Student: The target is a putative bacteriophage protein from Acetobacteraceae.

Target sequence: MPMLDVSDLLDDPDFCQTIVVTRMQDGTDGRGEATVEKTTFEFHGVVVPITSQELLRLPDAERLSGGISLYSRFNLLAGDGALSADEIIANNKTYTVVSVDDWGAFGAGFSVARCALLALQNED

Starting minibinder: DLIDEFKEIDKLAKKFGPSDRVVRIFKKFLRDFEELLKNEDPSDEFLEPLLTLAKAMFEKIQAEQ

In silico complex, binder last:
Amino acid sequence: MPMLDVSDLLDDPDFCQTIVVTRMQDGTDGRGEATVEKTTFEFHGVVVPITSQELLRLPDAERLSGGISLYSRFNLLAGDGALSADEIIANNKTYTVVSVDDWGAFGAGFSVARCALLALQNED
Amino acid sequence: DLIDEFKEIDKLAKKFGPSDRVVRIFKKFLRDFEELLKNEDPSDEFLEPLLTLAKAMFEKIQAEQ
Repeated sequence: MPMLDVSDLLDDPDFCQTIVVTRMQDGTDGRGEATVEKTTFEFHGVVVPITSQELLRLPDAERLSGGISLYSRFNLLAGDGALSADEIIANNKTYTVVSVDDWGAFGAGFSVARCALLALQNED
Repeated sequence: DLIDEFKEIDKLAKKFGPSDRVVRIFKKFLRDFEELLKNEDPSDEFLEPLLTLAKAMFEKIQAEQ
């Protein structure tokens, strides 16, 4: 039996909220033209603001100021050379996923995504 | 100390009334967390996200009391 299972927390509507994620993947059409495929997913996760004290312990602290930790069982992507990082919307703000720690060894498993607040794009 | 922070939250959570579903879920989480601490030697890297989650849940319940 798992030692610690956070599934009840992550699925409870009083703790979790609906997270919208946009995942972008580069590709080509049948004519060799570059394309970007956008896929949107929804899942439930618990959003916790990253505190100043937490930032002292995290890499990329400047990038994560004003960001969130997102607890969920959804496989978010922090990105690498081949994949763009996922973008998420929570509490009417847009974030990009900076890192994901996977704790699948405990209970049903969960992940913690550290997400940086994207600067709002002021047009024009 | 992360373990000391957990013990403080656990102590304060005992003051929550037992009738609310949210409180019961939270207290179960705290019991399981305590058993983890007794039976395992988890790294601070694992404890920190769990403690952060516990603090967030505590604050949400406290605001609704």

Tutor: All structures here, and all verdicts on whether binding rises, falls or holds, are computed rather than measured.

Student: In the first trial, is the T52A, A56R variant a stronger or weaker binder than the starting template?

Tutor: Neither; predicted binding is equivalent. Binder T52 rests against target V48, which alanine only grazes, while R56 keeps the old alanine's contact with V48. The template stays.

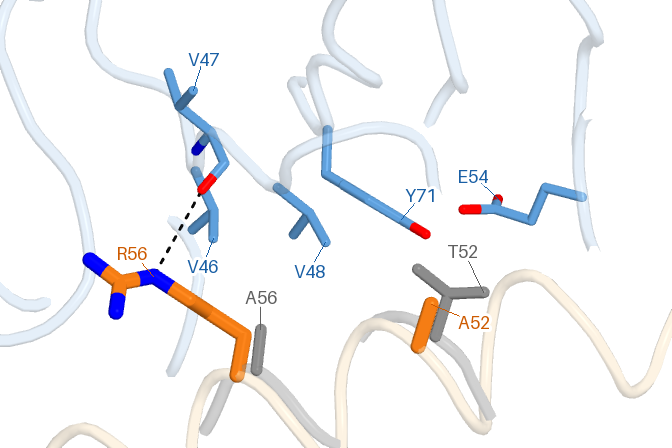
T52A and A56R are shown near target V48 and Y71, with old side chains gray, new ones orange and target residues blue. Each close-up shows one of several predicted models, with close polar atoms joined by dashes; the text counts only contacts that most of the models share.

Student: Tell me if V22S with A56R compromises binding.

Tutor: No, modelled binding is intact. Serine keeps valine's contacts with target D14 and F15, and R56 hydrogen-bonds to the target's V47 backbone, but binder R21 loses its salt bridge to D14. Neither substitution is kept.

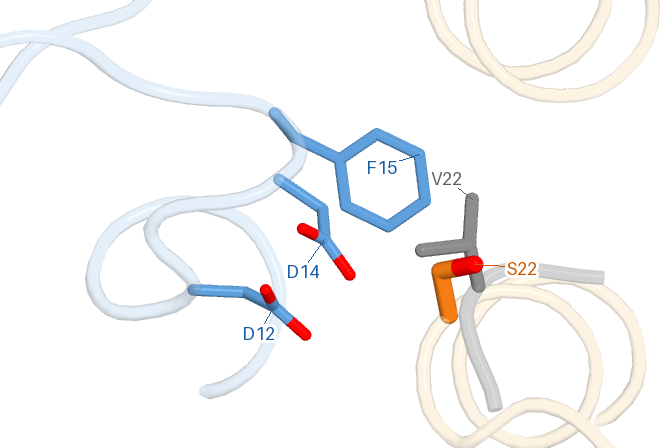
V22S is shown with target D12, D14 and F15.

Student: Does R21L with L53F weaken or strengthen the binder's grip?

Tutor: It is predicted to weaken it. Leucine cannot make R21's salt bridges to target D12 and D14, and phenylalanine may crowd L53's place against target L9, V46 and Y71. No reliable pose emerges, so both explanations are tentative.

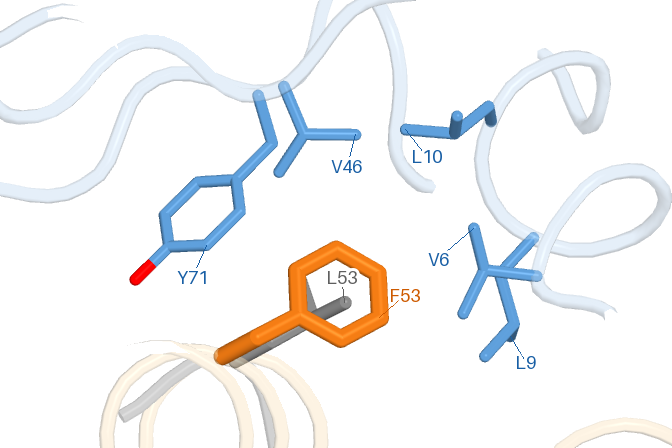
L53F is shown with target L9, V46 and Y71.

Student: What do D32E and L36F do to affinity?

Tutor: Nothing meaningful; predicted affinity holds steady. E32 trades packing on target L4 for a hydrogen bond to the D5 backbone, and F36 meets target L4 and F106, where leucine hardly reached. Binder T52 loses target V48, and the template stands.

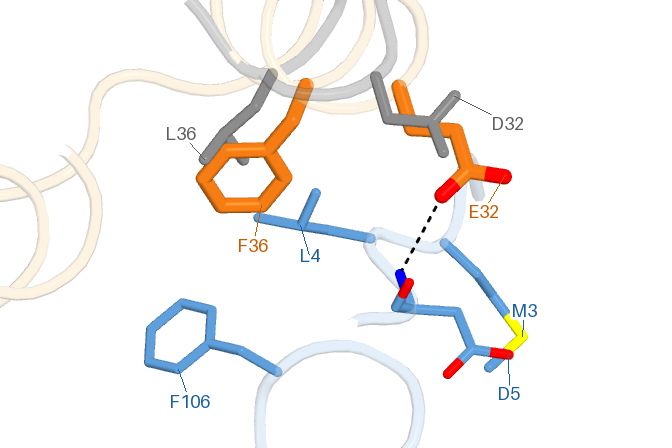
D32E and L36F are shown with target L4, D5 and F106.

Student: Does R21P with I61R compromise recognition of the target?

Tutor: Yes, predicted recognition suffers. R21's salt bridges are again forfeited, proline may strain the helix, and a charge replaces the isoleucine against target F15. Without a trustworthy pose, the cause remains uncertain.

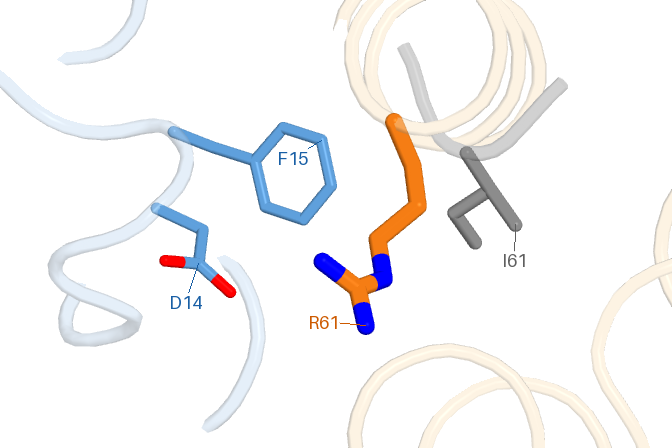
I61R is shown with target D14 and F15.

Student: Is the L36Y variant stronger or weaker than the template?

Tutor: Neither, by prediction. Tyrosine lies against target L4, which leucine only brushed, but the extra contact brings no clear benefit and is not adopted.

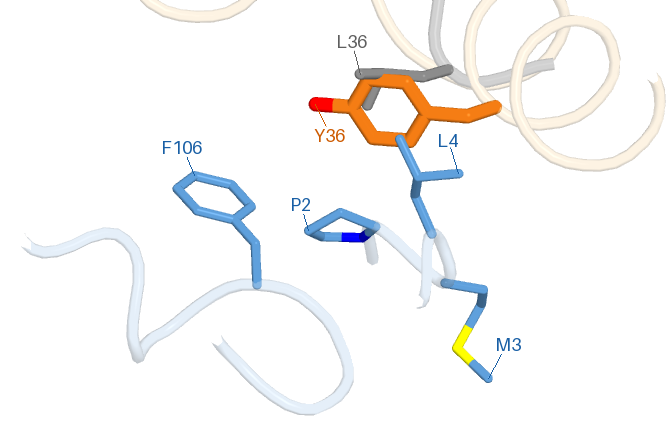
L36Y is shown with target M3, L4 and F106.

Student: Tell me if V22A, P49A and E64Q compromise binding.

Tutor: They don't; they strengthen predicted binding, giving a new template. A22 still touches target D14 and F15, and Q64 now grazes D14. A49 keeps the backbone hydrogen bond to target Y71 but loses proline's packing there. The contacts don't explain the gain; alanine may simply suit these helices better.

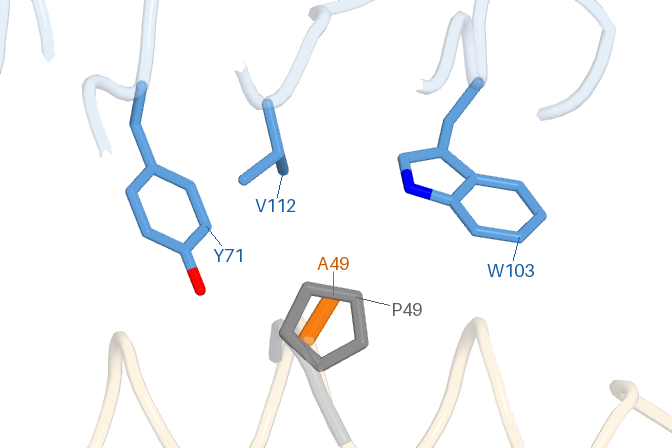
P49A is shown with target Y71, W103 and V112.

Student: Do E45R, T52A and K60I loosen or tighten the grip?

Tutor: They tighten the modelled grip, and all are carried forward. Binder E45 lay against target W103, whereas R45 forms a salt bridge with target D101, despite the positive R114 nearby. A52 eases off target V48, and I60 keeps lysine's contact with target F15. The new charge pair plausibly helps, but it isn't tested alone.

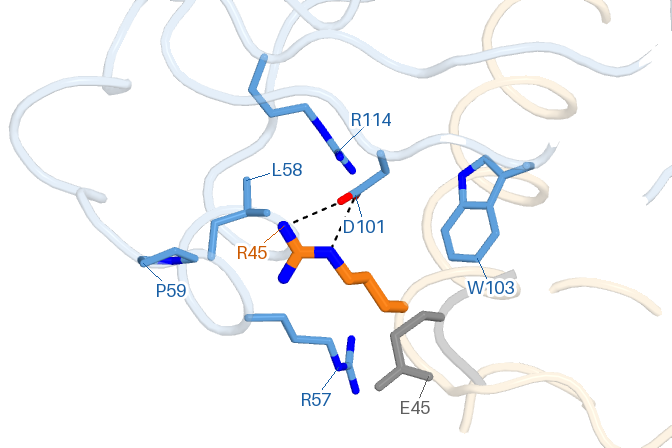
E45R is shown with target D101, W103 and R114.

Student: What do I25Y, D32N and I60N do to affinity?

Tutor: They lower predicted affinity sharply, leaving no dependable pose. Binder I25 nestled among target D8, L9, D12 and F15, while D32 touched target L4 and I60 touched F15. Tyrosine may be too bulky for that spot, and N60 too polar for an aromatic neighbour.

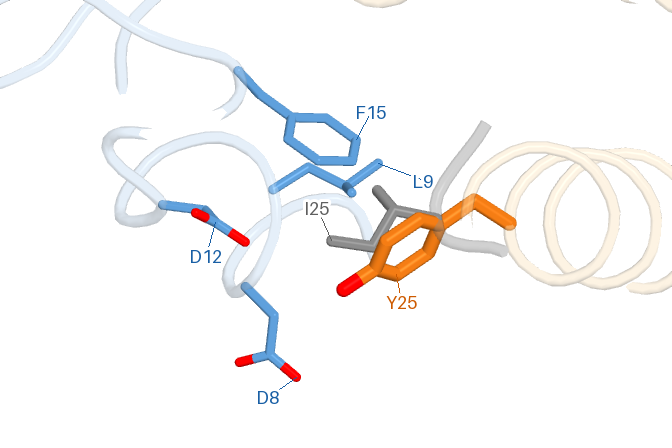
I25Y is shown with target D8, L9, D12 and F15.

Student: Does A49Q compromise recognition?

Tutor: No, predicted recognition improves, and Q49 joins the template. Alanine offered only a backbone hydrogen bond to target Y71. Glutamine keeps it, packs against target Y71, W103 and V112, and hydrogen-bonds to D101 and W103. Its amide can both donate and accept hydrogen bonds, which seems to suit this partly polar patch.

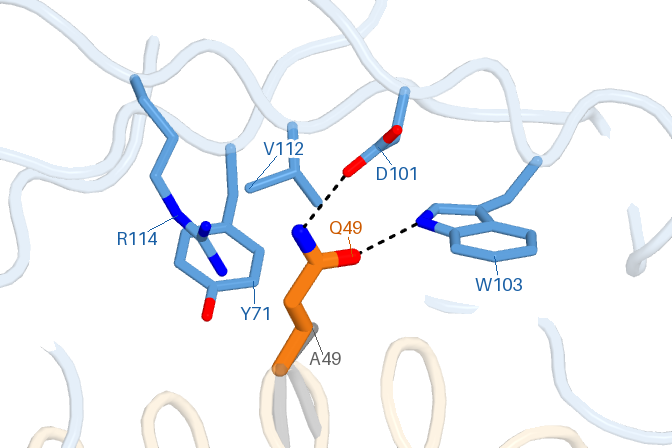
A49Q is shown with target Y71, D101, W103 and V112.

Student: Which describes the E48Y, M57T, Q64R variant: stronger than the template, or weaker?

Tutor: Neither; it is expected to bind equivalently and is set aside. Y48 gives up a salt bridge with target R57 to touch E54, while R64 gains one with target D14, perhaps compensating. T57 retains methionine's contacts with target L9 and F15.

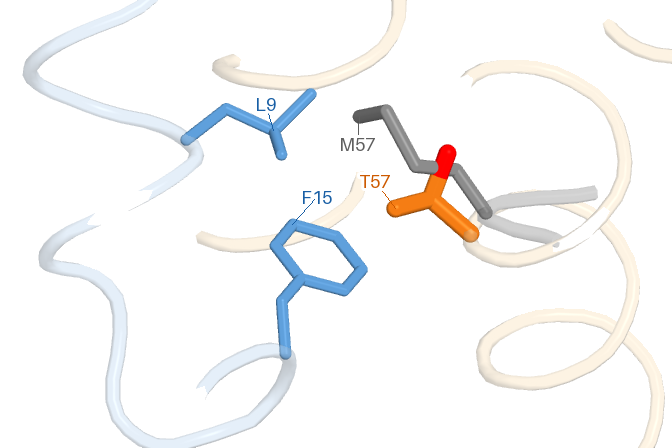
M57T is shown with target L9 and F15.

Student: Tell me if Q49D, L53W and Q64Y compromise binding.

Tutor: Yes, predicted binding is badly compromised. D49 pairs with target R114 but puts negative charge beside D101, glutamine's former partner. Y64 loses the hydrogen bond to target D14. W53 extends leucine's contacts to target V6, L10 and F110, which could mean crowding instead of a better fit.

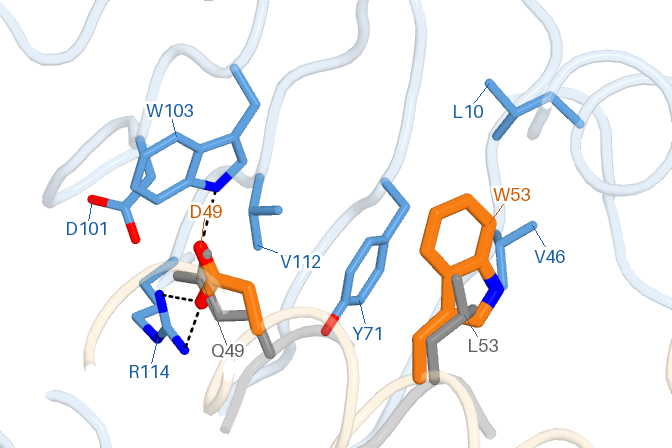
Q49D and L53W are shown with target V46, Y71, D101 and R114.

Student: Do E48W, L53Q and M57Y weaken or strengthen the grip?

Tutor: They greatly weaken the computed grip, and the binder sits differently. W48 leaves target R57 for W103, Q53 leaves target L9, V46 and Y71 for L4 and F110, and Y57 loses target F15. A polar group in leucine's greasy site may drive the shift, though either new ring could contribute.

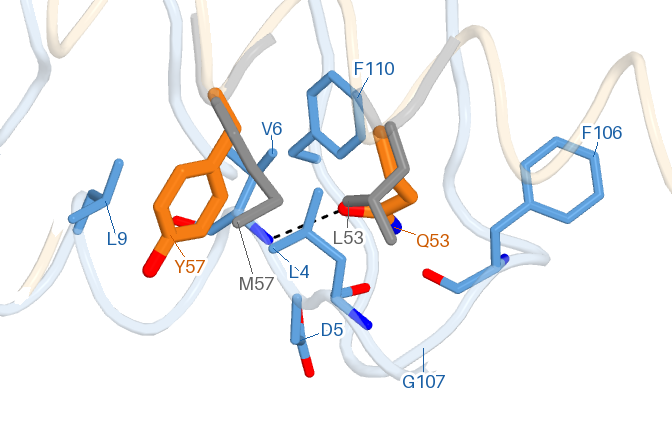
L53Q and M57Y are shown with target L4, V6, L9 and F110, the old binder laid onto the new pose.

Student: What do F29Y and A56R do to affinity?

Tutor: They raise predicted affinity, and both enter the template. Y29 keeps phenylalanine's contacts with target L4, V6 and L9. R56 stays against target V48 and adds a hydrogen bond to the V47 backbone, while binder K28 gains one to the target's D5 backbone. A56R brought no gain in earlier combinations, so its share is unclear.

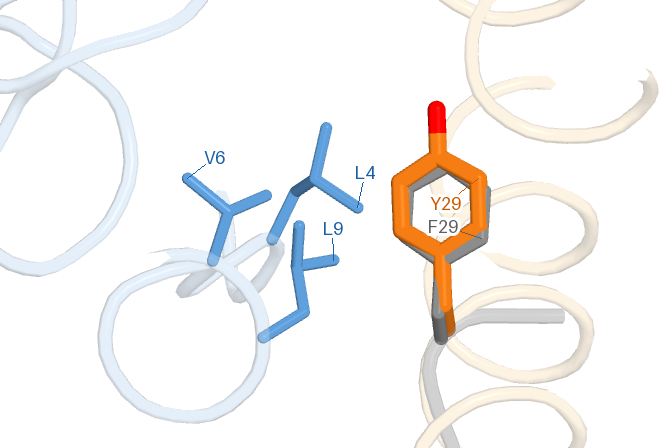
F29Y is shown with target L4, V6 and L9.

Student: Does F58Y compromise recognition?

Tutor: No, modelled recognition is unaffected. Neither ring makes lasting contact with the target, and the template keeps F58.

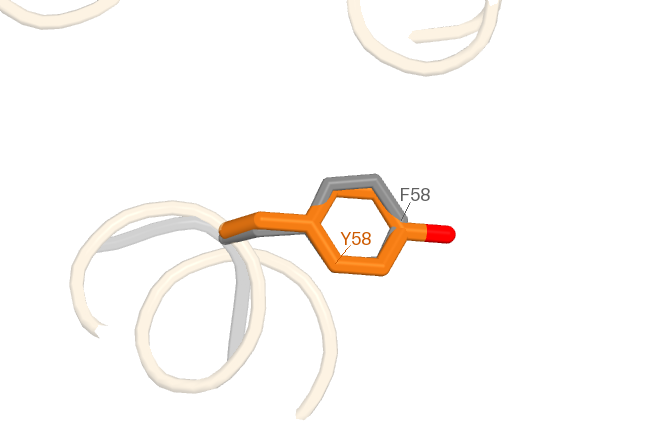
F58Y is shown with no target residue near enough to draw.

Student: Is the F46L variant a stronger or weaker binder?

Tutor: A weaker one, by prediction. Phenylalanine spans target W103, F106 and F110, whereas leucine misses F110, and binder I25 and Y29 also lose target L9. The broad ring probably fills this aromatic patch better.

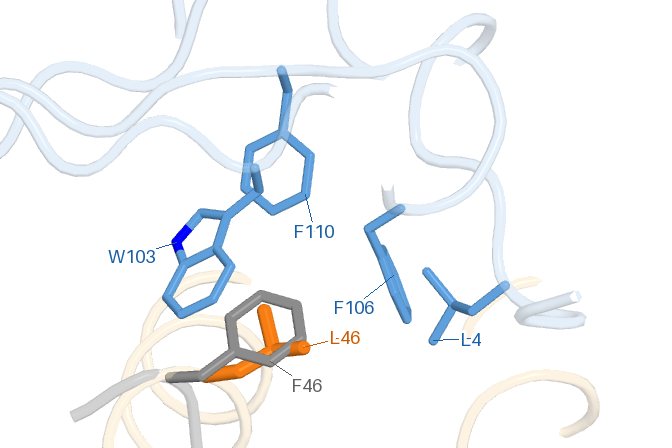
F46L is shown with target W103, F106 and F110.

Student: Tell me if S43I with L53F compromises binding.

Tutor: Yes, predicted binding falls steeply. In the binder's loop, I43 leans on target W103, which serine scarcely met. F53 adds target V6 and L10 to leucine's contacts. Every variant replacing L53 so far fares worse, suggesting a site fitted to leucine, although each carries other substitutions too.

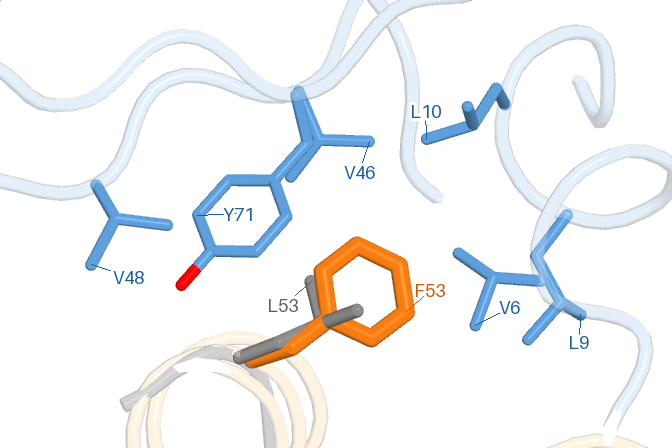
L53F is shown with target V6, L9, L10, V46 and Y71.

Student: Do F26L, L47A and Q62E weaken or strengthen the grip?

Tutor: They weaken the predicted grip. None of these positions steadily touches the target before or after, so direct contacts don't explain it. Smaller side chains at 26 and 47 might loosen the binder's own packing; elsewhere, binder I25 loses target L9 and Q64 its bond to target D14.

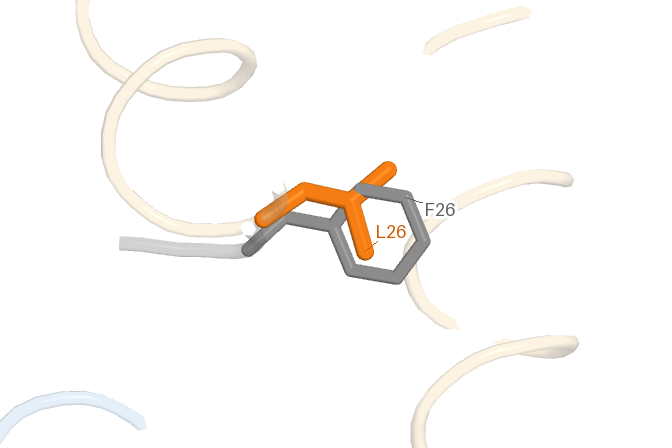
F26L is shown with no target residue near enough to draw.

Student: What do K38R, D41N and Q49A do to affinity?

Tutor: They lower predicted affinity. Binder positions 38 and 41 have no stable target contact either way, while A49 loses glutamine's hydrogen bonds to target D101 and W103. That is the likely cause, since A49Q alone helps.

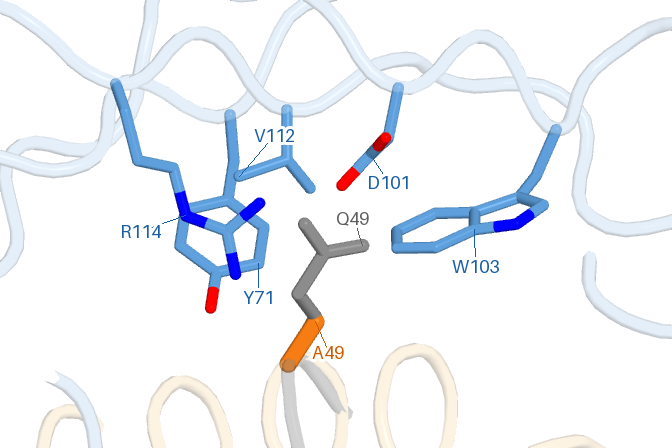
Q49A is shown with target Y71, D101 and W103.

Student: Which design is best overall?

Tutor: The template carrying V22A, F29Y, E45R, P49Q, T52A, A56R, K60I and E64Q. It is predicted to bind far better than the start, with a confidently modelled interface.

Final sequence: DLIDEFKEIDKLAKKFGPSDRAVRIFKKYLRDFEELLKNEDPSDRFLEQLLALAKRMFEIIQAQQ

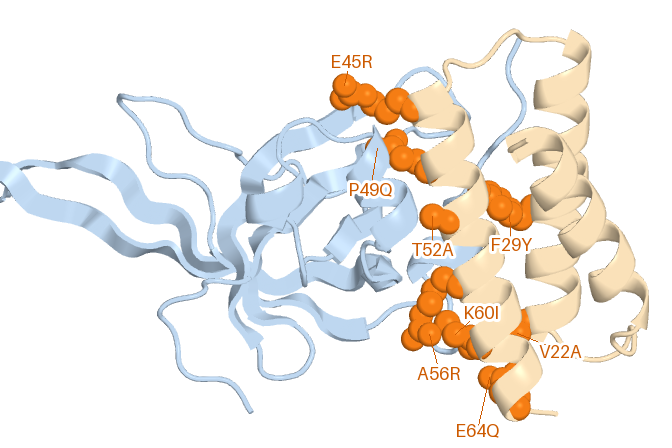
The final complex shows the target in pale blue, the binder in pale orange and side chains changed from the start as orange spheres.

Student: What does this target want from a binder?

Tutor: The predictions favor a closely fitted hydrophobic centre: binder I25, an aromatic ring at 29 and L53 around target L9, with A22, I60 and I61 against target F15. Single substitutions give the clearest evidence, supporting phenylalanine at 46 against target W103, F106 and F110, and glutamine at 49 bonding to target D101 and W103.

Around that centre, the favored designs pair binder R21 with target D12 and D14, R45 with target D101, and R56 with the target's V47 backbone, though that evidence comes from combined substitutions. With the same caution, the predictions argue against bulky or polar replacements for L53, a large ring at 25, an acid at 49, removing R21, and shrinking hydrophobic residues that may support the binder's fold.